Biochemist: The target is the pilus assembly protein CpaE from Actinomycetes, possibly just one domain of it: MITVEQAKRLRKAGALWVPGAGDRFLVPDRDMDDDVFVVSDMTVEVHDYPGGKVIGFNGTTEWALDSIEQREVIWLPREEQLRTLLGNQFVSLTATGDGYTVRTQAGEYTATDAEQAYAEALLDLLEG

The starting binder is a nanobody: DVQLVESGGGLVQAGGSLRVSCAASGRTSSIKAIGWFRQAPGKEREFVAAIYWKVELTYYADSVKGRFTISRDSAKNTVYLQMNSLKPEDTAVYYCAAAVNLGNFDPGDEDNYDYWGQGTQVTVSS

How does it sit on the target?

Structural biologist: All structures and outcomes here are computed rather than measured, and real binding may differ. Numbering is sequential along each chain, with no antibody scheme.

From the binder's CDR2 loop, Y52, V55 and L57 cover a largely hydrophobic patch formed by target G14, A15, L85, L122, L125 and L126. Binder Y52, E56 and Y59 hydrogen-bond to the target's backbone. CDR3 lies along target K12 to L16, where a helix gives way to a loop.

Biochemist: Does the Y52F substitution in the binder enhance binding?

Structural biologist: Yes, it is predicted to, and this variant becomes the current lead. Removing the hydroxyl sacrifices hydrogen bonds to the backbone of target A13 and G14, while the ring stays against G14 and L126. Perhaps those bonds do not repay the cost of taking the hydroxyl out of water.

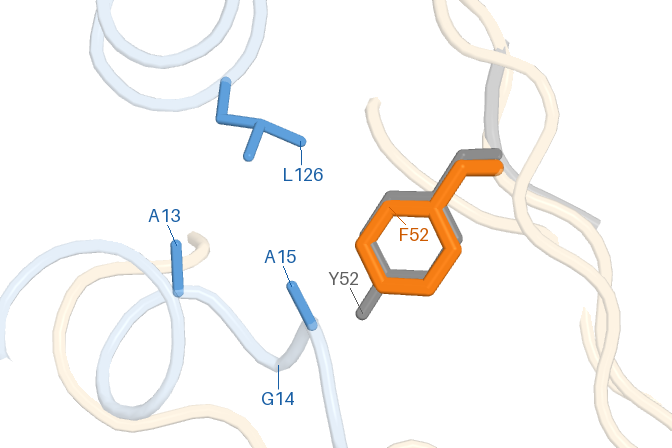
Y52F beside target A13, G14, A15 and L126, with the old side chain gray, the new one orange and target residues blue. The close-ups each come from a single predicted structure, whose polar contacts are dashed; the description keeps to bonds found in a majority of the models.

Biochemist: Is L57I worse at binding than the current lead?

Structural biologist: Yes, far worse in the prediction. Leucine touches target A15 and L85, whereas isoleucine keeps only L85. Binder Y59 picks up target A15, but binder V55 loses target L126, and binder F105 and P107 lose contacts with target G14. Branching nearer the backbone may unsettle the surrounding fit.

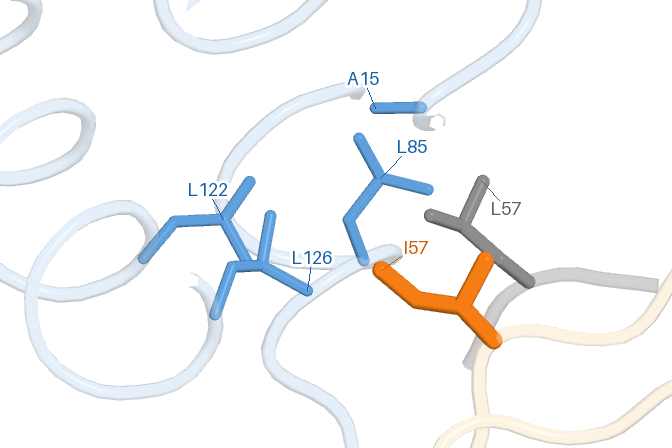
L57I with target A15, L85, L122 and L126.

Biochemist: Might N104D make it a weaker binder?

Structural biologist: Not weaker, just about equivalent in predicted binding. This CDR3 asparagine only grazes target K12 in the current lead. Aspartate rests against it and makes a backbone-to-backbone hydrogen bond, but that bond needs no particular side chain, and the negative charge brings no evident benefit. N104 stays.

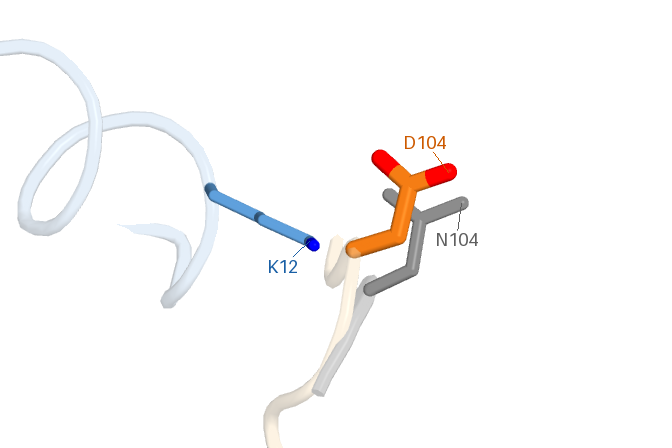
N104D with target K12.

Biochemist: Does K54R enhance binding?

Structural biologist: No, predicted binding is essentially unaltered, so K54 stays. The CDR2 lysine skims target Q89 and L125, and arginine adds equally faint contact with target L86 and A106. Neither seems engaged enough to matter.

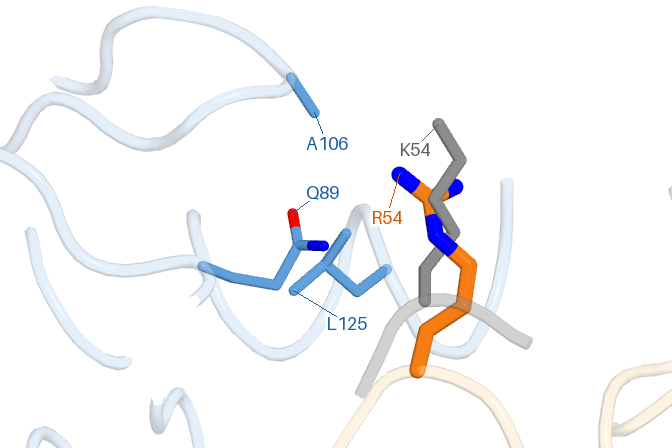
K54R with target Q89, A106 and L125.

Biochemist: Is L102V worse than the current lead?

Structural biologist: No, it is modelled as roughly equivalent, and is not kept. In CDR3, leucine lies against target A13 and L126, while the shorter valine meets E127 instead. The leucine's contacts appear dispensable.

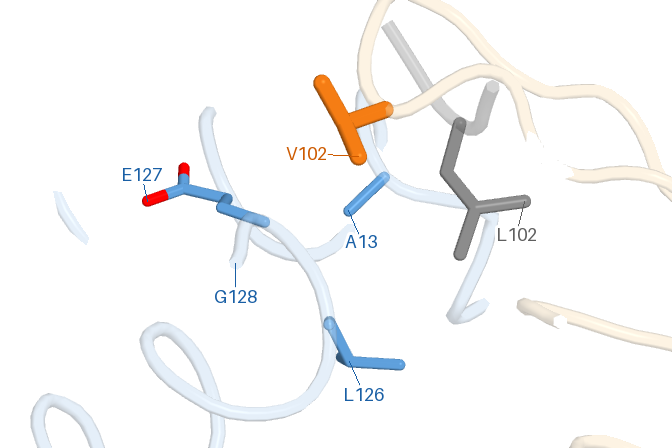
L102V with target A13, L126, E127 and G128.

Biochemist: I wonder whether K32L weakens binding.

Structural biologist: Yes, binding is expected to be much weaker. In the current lead, this CDR1 lysine hydrogen-bonds to the backbone of target G128, at the end of the chain. Leucine's side chain cannot donate such a bond, which may explain why the variant has no reliable placement on the target.

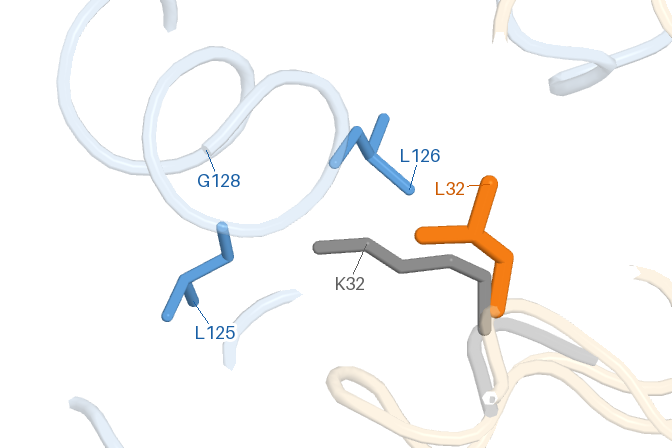
K32L overlaid on the earlier design's pose, with target L125, L126 and G128.

Biochemist: Does F52W improve binding?

Structural biologist: No, it sharply reduces predicted binding. Tryptophan keeps target G14 and hydrogen-bonds to the backbone of A13, but gives up L126. Binder Y59 also loses its bonds to the backbone of target G14 and L16, suggesting that the larger ring disturbs its neighbours.

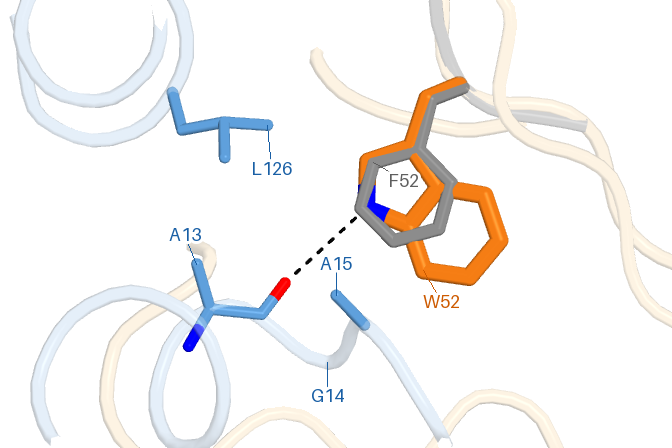
F52W with target A13, G14, A15 and L126.

Biochemist: Is F52Q a worse binder than the current lead?

Structural biologist: Yes, it is predicted to be far worse. Its position on the target is uncertain, so I cannot describe new contacts. A flexible, polar amide is probably a poor replacement for a flat ring against target G14 and L126.

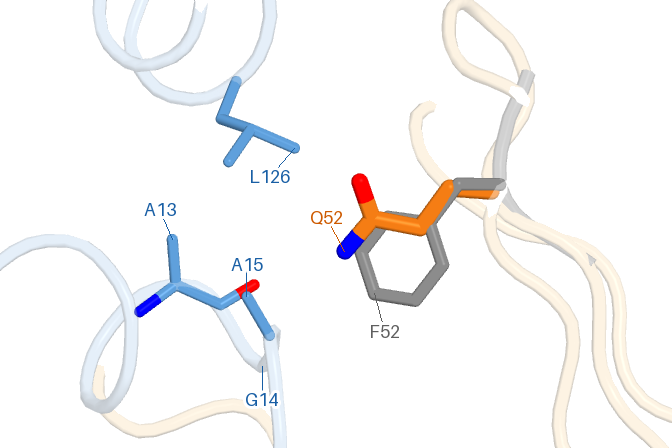
F52Q overlaid on the earlier design's pose, with target A13, G14, A15 and L126.

Biochemist: Could you tell me whether Y59F makes a weaker binder?

Structural biologist: Yes, a much weaker one by prediction, with no dependable binding arrangement. Tyrosine lies against target L16 and V18 and hydrogen-bonds to the backbone of G14 and L16. Phenylalanine lacks only the hydroxyl, so those bonds look important. The same chemical change that helps at position 52 hurts here.

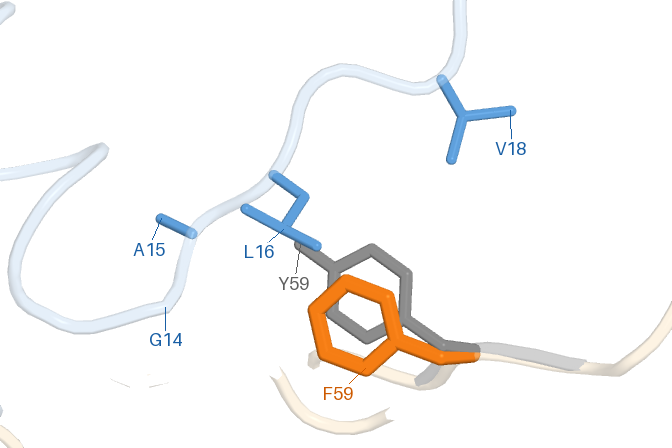
Y59F overlaid on the earlier design's pose, with target G14, A15, L16 and V18.

Biochemist: Does T58I enhance binding?

Structural biologist: Yes, predicted binding improves, and the current lead now carries Y52F and T58I. Neither threonine nor isoleucine touches the target consistently, so contacts do not explain the gain. An effect on the shape of CDR2 is possible, but that is conjecture.

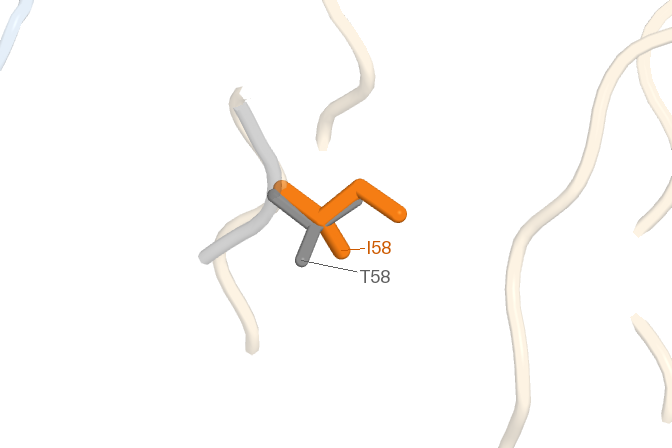
T58I, with no target residue near enough to draw.

Biochemist: Is L102H worse than that lead?

Structural biologist: No, its computed binding is about equal, and L102 stays. Histidine gives up leucine's contacts with target A13 and L126, and binder F105 also loses A13. In possible compensation, binder K32 bonds to the backbone of target A13, while binder L57 and Y59 reach target L126 and V18, respectively.

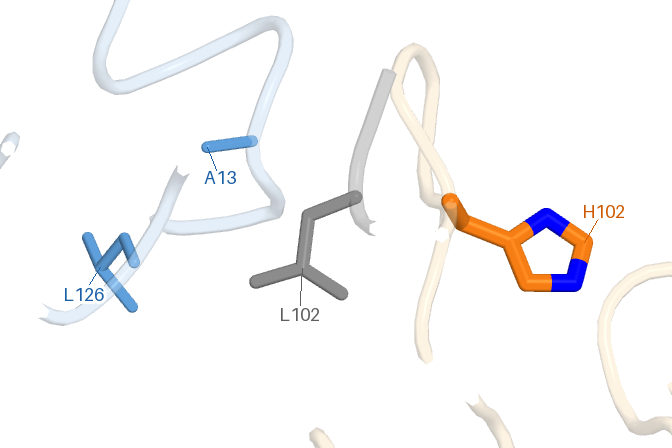
L102H with target A13 and L126.

Biochemist: Would E56P make the binder weaker?

Structural biologist: Yes, far weaker in the prediction, which finds no convincing placement. This CDR2 glutamate rests on target L85, and their backbones share a hydrogen bond. Proline has no amide hydrogen and restricts backbone shape, and either feature could break that pairing.

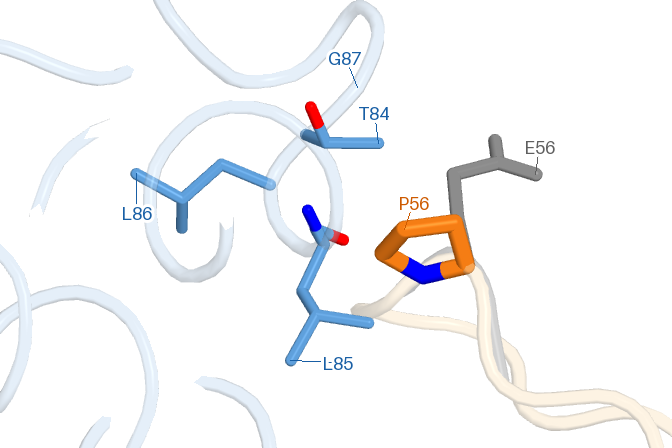
E56P overlaid on the earlier design's pose, with target T84, L85, L86 and G87.

Biochemist: Does F52L strengthen binding?

Structural biologist: No, it greatly reduces expected binding and leaves the docking uncertain. Leucine is hydrophobic too, so that property alone seems insufficient. Target G14 has no side chain, and a flat ring may cover its exposed backbone better while also reaching target L126.

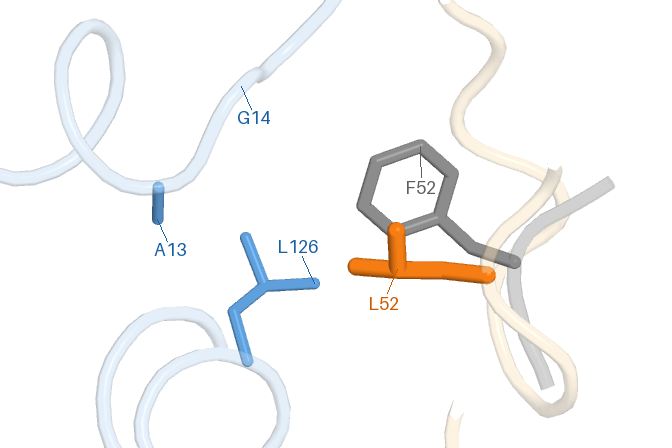
F52L with target A13, G14, A15 and L126.

Biochemist: Is D106L worse at binding than the current lead?

Structural biologist: Yes, it is modelled as far worse, without a trustworthy bound position. This CDR3 aspartate only brushes target L16, so its contacts do not account for the loss. It might support the loop's conformation.

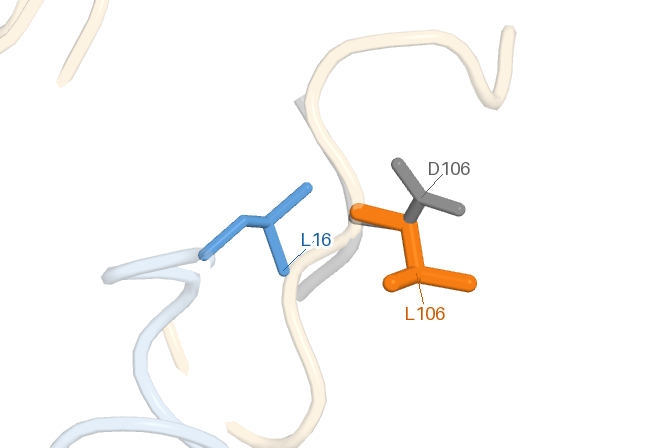
D106L overlaid on the earlier design's pose, with target L16.

Biochemist: I wonder if Y59D gives a weaker binder.

Structural biologist: Yes, a far weaker one is predicted, and how it would sit is unclear. Aspartate is probably too short to reproduce tyrosine's hydrogen bond to the backbone of target L16, and it has no ring to lay against that residue.

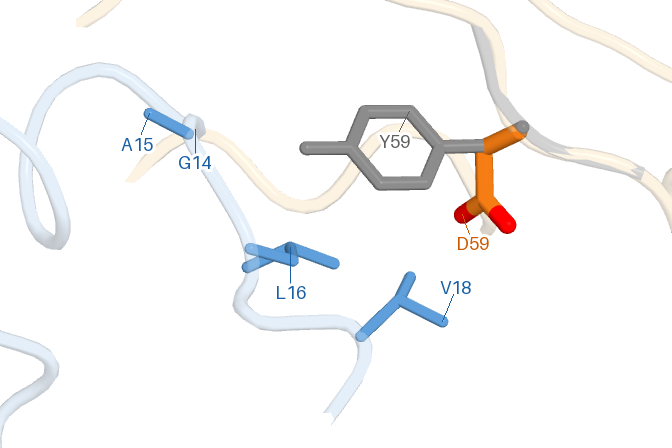
Y59D overlaid on the earlier design's pose, with target G14, A15, L16 and V18.

Biochemist: Does V55W enhance binding?

Structural biologist: No, predicted binding falls steeply, and no clear arrangement emerges. The CDR2 valine nestles among target L122, L125 and L126. Tryptophan is likely too bulky for that spot on the helix.

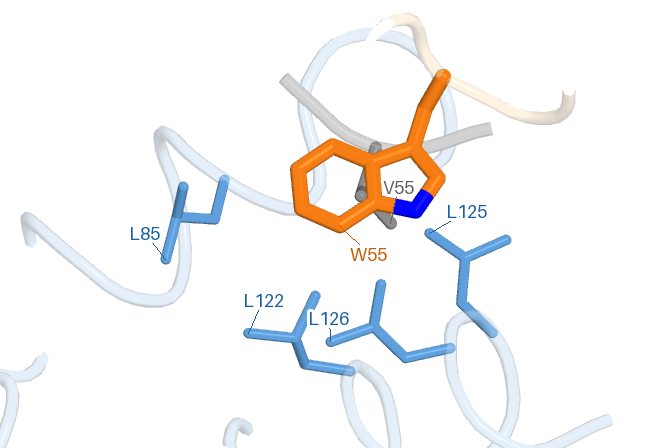
V55W with target L85, L122, L125 and L126.

Biochemist: Which design comes out best overall?

Structural biologist: The one carrying Y52F and T58I: DVQLVESGGGLVQAGGSLRVSCAASGRTSSIKAIGWFRQAPGKEREFVAAIFWKVELIYYADSVKGRFTISRDSAKNTVYLQMNSLKPEDTAVYYCAAAVNLGNFDPGDEDNYDYWGQGTQVTVSS

It is predicted to bind far better than the starting design, though confidence in its modelled interface is moderate.

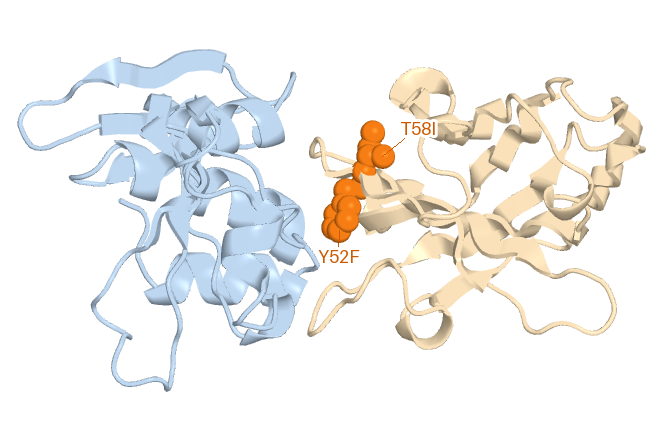
The final complex, with the target pale blue, the binder pale orange and the side chains changed by Y52F and T58I as orange spheres.

Biochemist: So what does this target want from a binder?

Structural biologist: The predictions favor closely fitted hydrophobic side chains in CDR2: phenylalanine at 52 over target G14 and L126, a compact valine at 55 among the helix leucines, and leucine at 57 against target A15 and L85. They also prefer isoleucine to threonine at 58, for unclear reasons.

Around that core, they favor hydrogen bonds to the target's backbone: binder Y59 to target L16, binder K32 to the target's C-terminal stretch, and the main chain of binder E56 to target L85. In CDR3, the backbones of N104 and F105 pair with target K12, and F105 also with target G14, while binder P107 covers target G14 and L16. The side chain preferences at 105 and 107 are untested.

Binder positions 54, 102 and 104 tolerate the substitutions tried, without gain. The predictions argue against a larger or nonaromatic residue at 52, bulk at 55, proline at 56, isoleucine at 57, losing the tyrosine at 59, and replacing K32 or D106 with leucine.